# Reading a nanobody interface with an EthD domain-containing protein

The target is an EthD domain-containing protein from Cladophialophora.

Target sequence: MAPGCVVIYFNPIQSDGEDVLPSWRKKVQEKIPGFQLRTKMVATDPSDIEANFYRYEDFIEVEDASKVTKDLIKDMCEESPLQHSDWHVYERISKDKRDDLVGDERPAGSQIVQVGSAPIDSPEHMEEYHTWYRTEHRPRLSKVQGWCIGTRWQFLFEHGDGKAPRRRILAQQQYEKENGLGGTQWKSSMQSEWSKRVISNVEMPSHRRTWEIVQ

Starting nanobody, numbered sequentially along the chain: QVQLVESGGGLVQAGGSLRLSCAASGRTDDILTTGWFRQAPGKERDIVAAINLIVDVTYYADSVKGRFTISRDNAKNTVYLQMNSLKPEDTAVYYCNAQGSNGYFVGGYNSWGQGTQVTVSS

Predicted starting complex, target first:
Amino acid sequence: MAPGCVVIYFNPIQSDGEDVLPSWRKKVQEKIPGFQLRTKMVATDPSDIEANFYRYEDFIEVEDASKVTKDLIKDMCEESPLQHSDWHVYERISKDKRDDLVGDERPAGSQIVQVGSAPIDSPEHMEEYHTWYRTEHRPRLSKVQGWCIGTRWQFLFEHGDGKAPRRRILAQQQYEKENGLGGTQWKSSMQSEWSKRVISNVEMPSHRRTWEIVQ
Amino acid sequence: QVQLVESGGGLVQAGGSLRLSCAASGRTDDILTTGWFRQAPGKERDIVAAINLIVDVTYYADSVKGRFTISRDNAKNTVYLQMNSLKPEDTAVYYCNAQGSNGYFVGGYNSWGQGTQVTVSS
Repeated sequence: MAPGCVVIYFNPIQSDGEDVLPSWRKKVQEKIPGFQLRTKMVATDPSDIEANFYRYEDFIEVEDASKVTKDLIKDMCEESPLQHSDWHVYERISKDKRDDLVGDERPAGSQIVQVGSAPIDSPEHMEEYHTWYRTEHRPRLSKVQGWCIGTRWQFLFEHGDGKAPRRRILAQQQYEKENGLGGTQWKSSMQSEWSKRVISNVEMPSHRRTWEIVQ
Repeated sequence: QVQLVESGGGLVQAGGSLRLSCAASGRTDDILTTGWFRQAPGKERDIVAAINLIVDVTYYADSVKGRFTISRDNAKNTVYLQMNSLKPEDTAVYYCNAQGSNGYFVGGYNSWGQGTQVTVSS
């Protein structure tokens, strides 16, 4: 029993008609077991039909990932009014928060970085990846100006159009609107001999998306 | 924005070599990774090779390991794909892609060029 998330990547219906998102979101909240929190996001990275196809995301945290079933997600996806969507379900690996934050605040304007990683699927490589992330990578990321919250997630299953790239591990970092992404501290999070080994021991390159939290 | 221009494709016999170039212009100081992808007729676009420009770590698809080498020239903002021991199954349109660190998608997909055709005859 572990906390989970349902990540809904979507593009809305291309229509000048009624905005169906509020009623759809209400139904999603009512149907997803153990619904705890929704974070609404819009993409800040460039549009790209191959990789950055989805421009919207609802990130939904749930109490117990095991209560979210494949049949439930399939039915909800097929009943949705969305033009395109991909629904990914994860189980949480870890959560870290900047010491001076009172709660898990997700203010509009905050930036979200999502990185999907594919370490070689063996016990040795997976353990090295997780140990490296916990003991070196995340501590260095947490020193980047504006870093707020970091979470990591283990992929369970998906349903949808197959247009959202997916990896075995999802790492998500929340930053203040003004932040040090791309700067020297951020670069240092990858600059060690250990980092070089871990980053090279993958089945495929990482997949990165960036988002802004909206009201 | 980053603009990418591919060149160096052509027709070559099996066993031959080609070097592809991907020249970047615009906001190039934000680039995290540059990669090469290829698409054969009727197939999806597949990753071939990539280089993380922060740490100089490279990735190669299994089908090209030992035959292809990705490298860079920072002074020219150019990434190269040296393709040796070419096979007919390497025939495809080759695309380069770059991804940034500050609000860009790290799947390498800030932009795609028109691609450059590589044709390997038996």

All structures and effects on binding described here are computed predictions, and none has been tested in an experiment.

## CDR3 and its neighbouring loops

Round 1. What does N52L/F105M/V106Q do to the starting binder?

Result: It is predicted to be damaging, so the starting design remains the current lead. In CDR3, M105 gives up the packing of F105 against target D45, while Q106 only grazes target Q111. In CDR2, L52 trades a faint contact with target M190 for one with I199. The binder also shifts, and its S101 loses a backbone hydrogen bond to target R208.

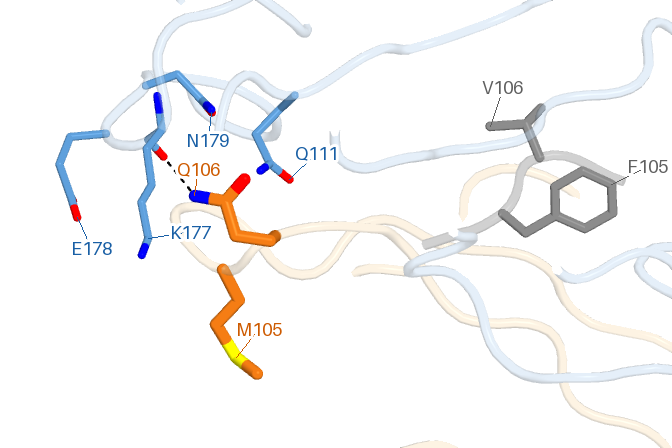
F105M/V106Q near target Q111 and N179, with old side chains in gray, new ones in orange and target residues in blue. Dashes in these pictures mark polar contacts in a single prediction; the discussion ignores those that don't recur across predictions.

Round 2. How does the CDR3 pair S101M/N110Y fare?

Result: The pair is predicted to stabilize the complex and is carried forward. M101 keeps serine's contacts with target W186 and R208 and also reaches K187. The pose shifts, and Y110 has no steady partner where asparagine brushed target P46. Methionine's longer nonpolar chain may cover the target helix better, though the two substitutions are not tested separately.

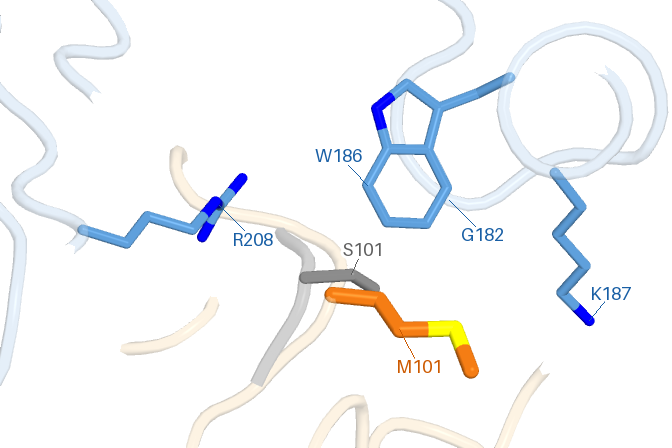
S101M beside target W186, K187 and R208.

Round 3. What follows from T33E/V55A/G108T, one substitution in each CDR?

Result: This set is predicted to be advantageous and joins the current lead. T108 packs against target R208, whereas glycine only skimmed target P46, and E33 gains light contact with target P205 and S206. A55 retains target M190 but lets go of Q191 and K196, and binder M101 loses its backbone hydrogen bond. The new contacts may outweigh these losses.

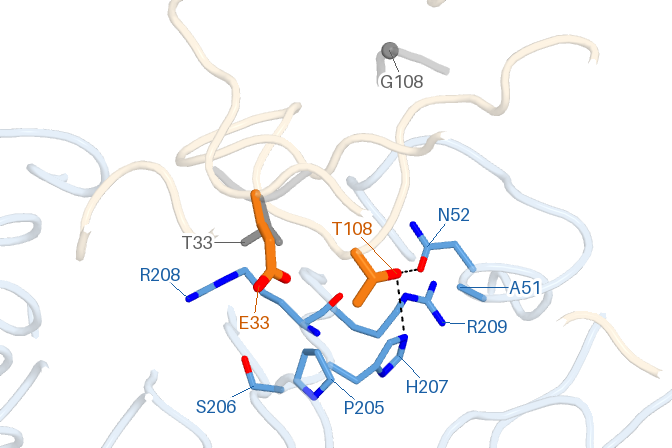
G108T/T33E with target P205, S206 and R208.

Round 4. How does the interface respond to L32K/T108H/Y109R?

Result: The substitutions are predicted to be tolerated, with no clear gain, and are not kept. In CDR1, K32 still lies against target W186 but exchanges R208 for M190. H108 loses threonine's packing on target R208, and position 109 moves its light contacts from target P46 and N52 to S47 and D48. In the shifted pose, binder Q99 engages target S206 and R208, perhaps compensating.

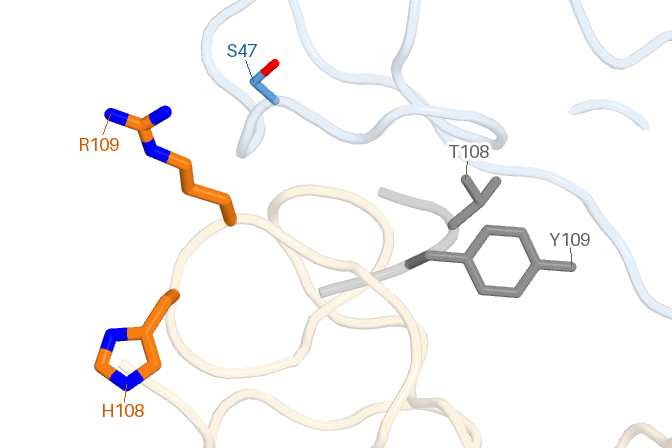
T108H/Y109R near target S47.

Round 5. What happens with the polar substitutions N52S/Y104S/G107Q?

Result: They are predicted to destabilize the complex, and the current lead stands. S52 loses faint contacts with target M190 and I199, position 104 has no steady partner before or after, and Q107 merely brushes target T44 and T210. Binder A55 comes off target M190, but other contacts form, so the cause is unclear.

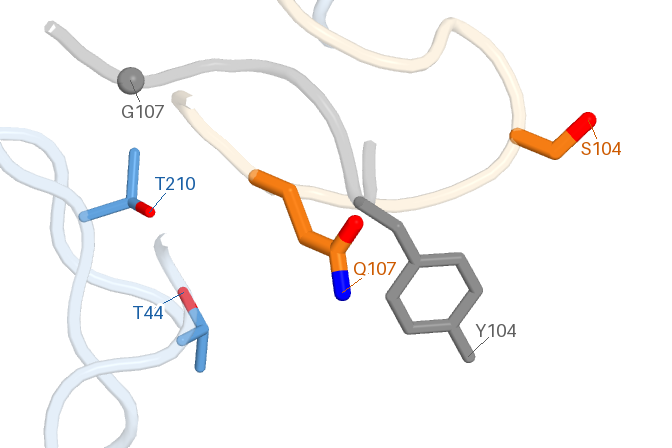
G107Q/Y104S with target T44 and T210.

## CDR2 and position 103 of CDR3

Round 6. What is the effect of A55E/Y59M in CDR2?

Result: The pair is predicted to be severely damaging and is dropped. In the current lead, A55 rests on target M190, while Y59 lies along target E203, M204 and P205 and hydrogen-bonds to the E203 backbone. The variant cannot be placed reliably. A charge beside methionine and the loss of the tyrosine ring are both plausible causes.

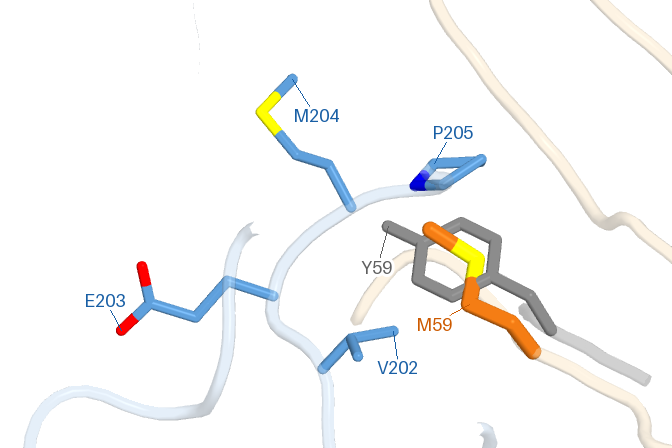
Y59M beside target E203, M204 and P205.

Round 7. What does G103P do on its own?

Result: Proline is predicted to be tolerated, leaving the current lead unchanged. Where glycine had no steady partner, P103 packs against target L181, and binder T108 adds contact with target T210. The loop seems to have room for a rigid residue, but added contact need not improve predicted binding.

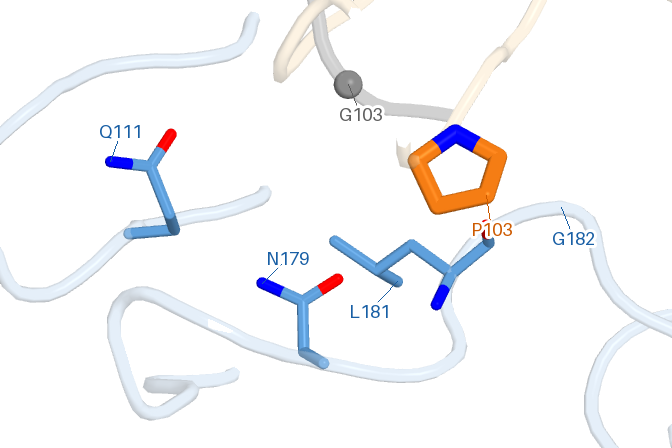
G103P near target N179, L181 and G182.

Round 8. How does L32I/N52H/G103A compare with the current lead?

Result: It is predicted to stabilize the complex, and all three substitutions are kept. I32 packs against target W186 and R208 as leucine did, and H52 retains light contact with target M190 and I199. A103 now grazes the target loop around L181, while binder A55 moves from target M190 to I199. A subtly better fit is possible, but no single contact explains the gain.

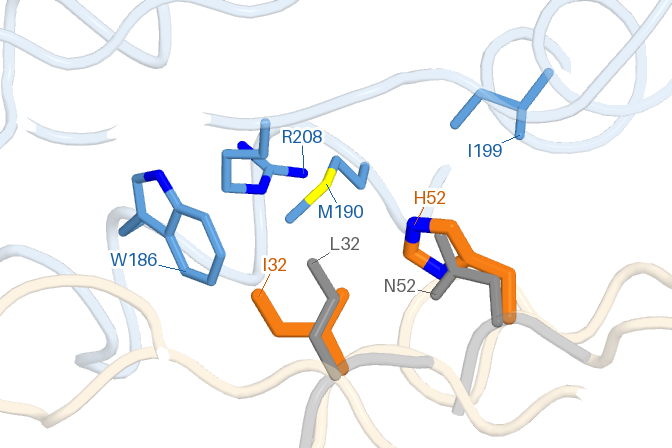
L32I/N52H with target W186, M190, I199 and R208.

Round 9. What comes of I54R/V57A/Y109D?

Result: The combination is predicted to destabilize the complex greatly and is set aside. No dependable pose emerges. Beforehand, I54 covers target K187, M190 and Q191, V57 covers target K196, I199 and S200, and Y109 rests on target P46. Charging or shrinking these side chains probably spoils nonpolar packing, although their shares cannot be separated.

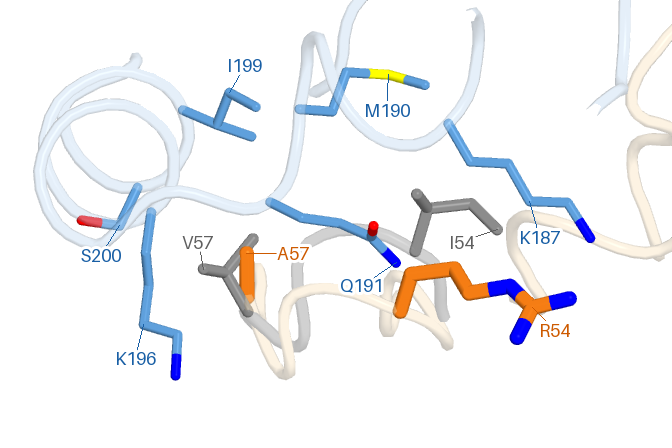
I54R/V57A with target K187, M190, K196 and I199.

## The target's T44 loop and helical face

Round 10. What does G107R in CDR3 change?

Result: Arginine is predicted to be advantageous and enters the current lead. Glycine only skimmed target T44 and T210, whereas R107 packs against T44. Elsewhere, binder E33 settles on target P205, H52 settles on target I199, and Q99 hydrogen-bonds to the target S206 backbone. No salt bridge appears, so the benefit probably comes from reach and closer seating.

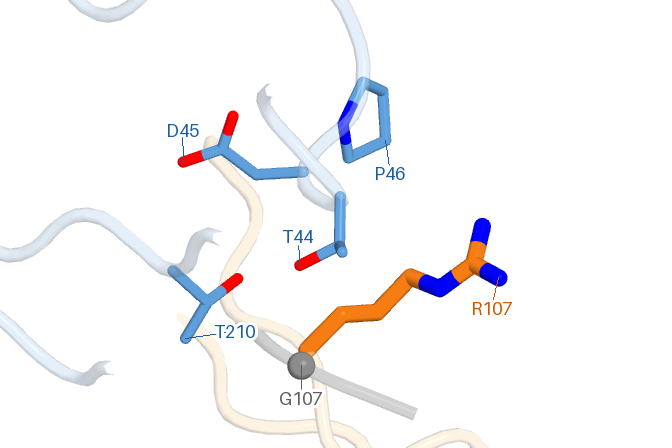
G107R beside target T44, D45, P46 and T210.

Round 11. How does the binder fare with A50E/M101I/A103F?

Result: The set is predicted to be damaging and is not adopted. E50 in CDR2 presses closer to target P205, I101 keeps target W186, and F103 adds target L181 to alanine's contact with G182. Binder E33 gains a salt bridge to target R208 but loses its packing on P205, as I32 does on target R208 and H52 on target I199. That lost packing may matter more than the gains.

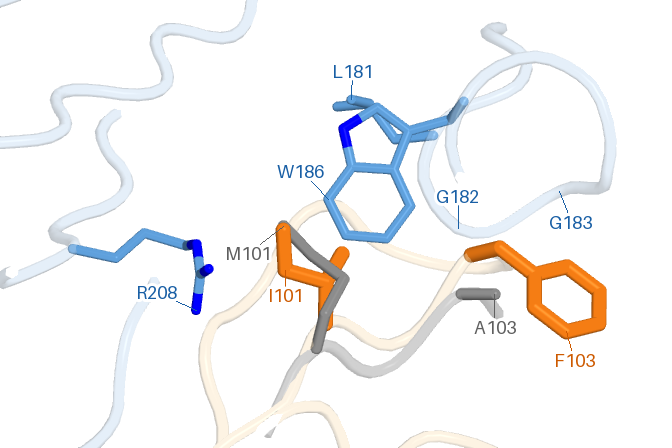
M101I/A103F with target L181, G182 and W186.

Round 12. What about V57E/R107F?

Result: The pair is predicted to be strongly damaging, and the current lead is retained. With no trustworthy pose, only the old contacts offer clues. Glutamate may suit valine's site against target I199 poorly, even with target K196 nearby, and phenylalanine may not reproduce arginine's fit against target T44.

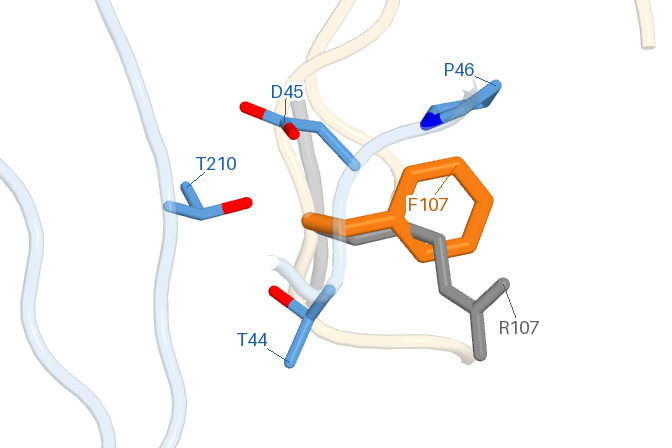
R107F near target T44, D45 and P46.

## Target E203 to T210 and the P46 loop

Round 13. Where does Y59D/Y110R leave the complex?

Result: It is predicted to destabilize the complex severely and is discarded. By now Y110 packs against target A51, N52 and H207 and hydrogen-bonds to the R208 backbone, while Y59 holds the target's E203 loop. The variant has no reliable placement, plausibly because two broad aromatic surfaces give way to charges.

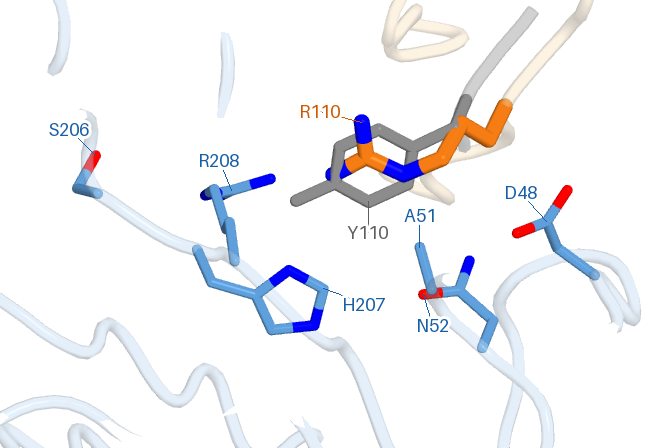
Y110R among target A51, N52, H207 and R208.

Round 14. What does Y59L/Q99D do?

Result: This pair is predicted to be highly damaging and is not kept. L59 still packs against target M204 and P205 but cannot hydrogen-bond to E203 as tyrosine did. In CDR3, D99 forms a salt bridge with target R208 in place of glutamine's hydrogen bonds to S206 and R208. Binder Y110 also loses its bond to the target backbone. The charge pair apparently fails to replace this network.

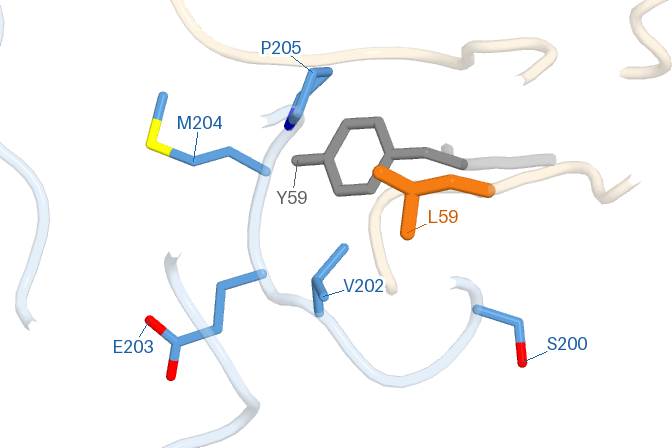
Y59L beside target V202, E203, M204 and P205.

Round 15. How does the single substitution Y109V play out?

Result: Valine is predicted to destabilize the complex, so tyrosine stays. Y109 packs against target P46, a favourable pairing of ring and proline, whereas V109 finds no steady partner. Valine may be too short to reach this loop, which the longer arginine still brushed in round 4.

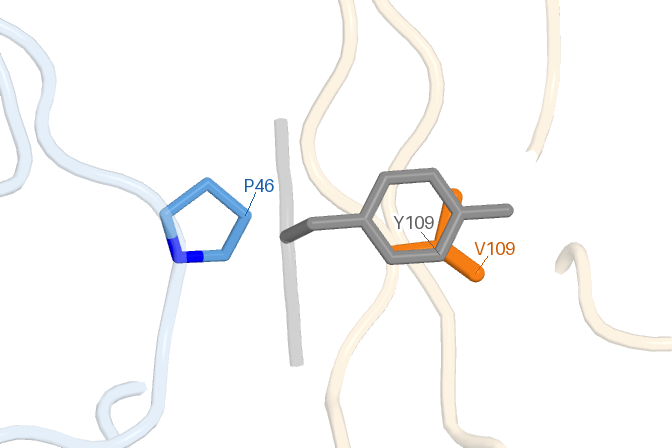
Y109V with target P46.

Round 16. What is the effect of Y59H/V106S?

Result: The pair is predicted to be tolerated but does not displace the current lead. H59 preserves tyrosine's packing and its hydrogen bond to the target E203 backbone, suggesting that a ring with a donor is what suits this site. S106 keeps target L181 and replaces valine's packing on target N179 with a hydrogen bond.

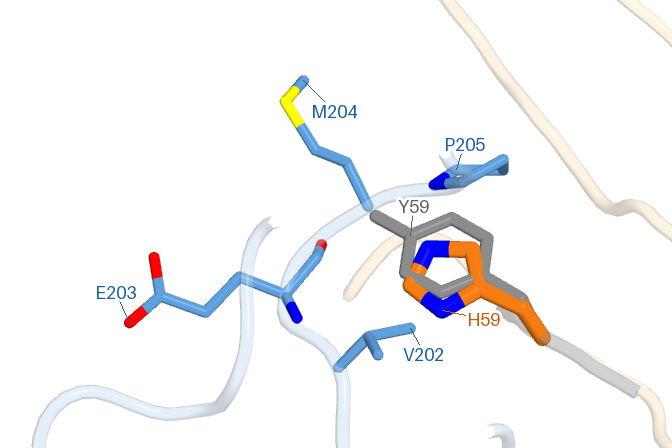
Y59H beside target E203, M204 and P205.

Round 17. What does T108R in CDR3 bring?

Result: It is predicted to destabilize the complex sharply, and threonine is retained. T108 hydrogen-bonds to target D45, packs against target R208 and T210, and makes a backbone hydrogen bond to T210. R108 packs against target D45 and R208 and bonds to the R208 backbone, but loses both original bonds and puts like charges close together. Repulsion and bulk are likely causes, since the smaller, mostly neutral histidine was part of a tolerated set in round 4.

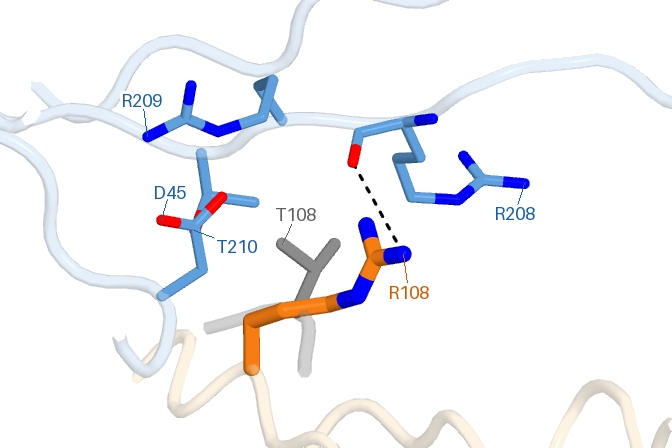
T108R with target D45, R208 and T210.

## The interface as a whole

The best design is the one reached in round 10. It carries L32I/T33E/N52H/V55A/S101M/G103A/G107R/G108T/N110Y and is predicted to bind far better than the starting nanobody, with a confidently modelled interface.

Its sequence: QVQLVESGGGLVQAGGSLRLSCAASGRTDDIIETGWFRQAPGKERDIVAAIHLIADVTYYADSVKGRFTISRDNAKNTVYLQMNSLKPEDTAVYYCNAQGMNAYFVRTYYSWGQGTQVTVSS

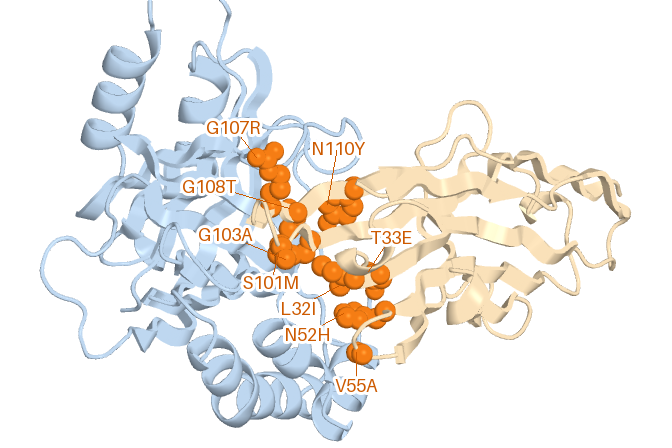
The whole complex, with the target in pale blue, the binder in pale orange and side chains that differ from the start as orange spheres.

Against the target's helical W186, M190 and I199, the predictions favor nonpolar binder side chains such as I32, I54, A55, V57 and M101. Along target E203 to T210, they favor packing combined with hydrogen bonds: tyrosine or histidine at binder position 59, glutamine at 99, threonine at 108 and tyrosine at 110. Most of these preferences are inferred from grouped substitutions. The cleanest evidence supports binder R107 against target T44, T108 beside target R208, and Y109 against target P46.

The predictions disfavor arginine at binder position 108 and valine at 109. With less certainty, they also argue against charges at 54, 55 and 57, against losing the rings at 59 and 110, and against giving up established packing or hydrogen bonds for a salt bridge to target R208.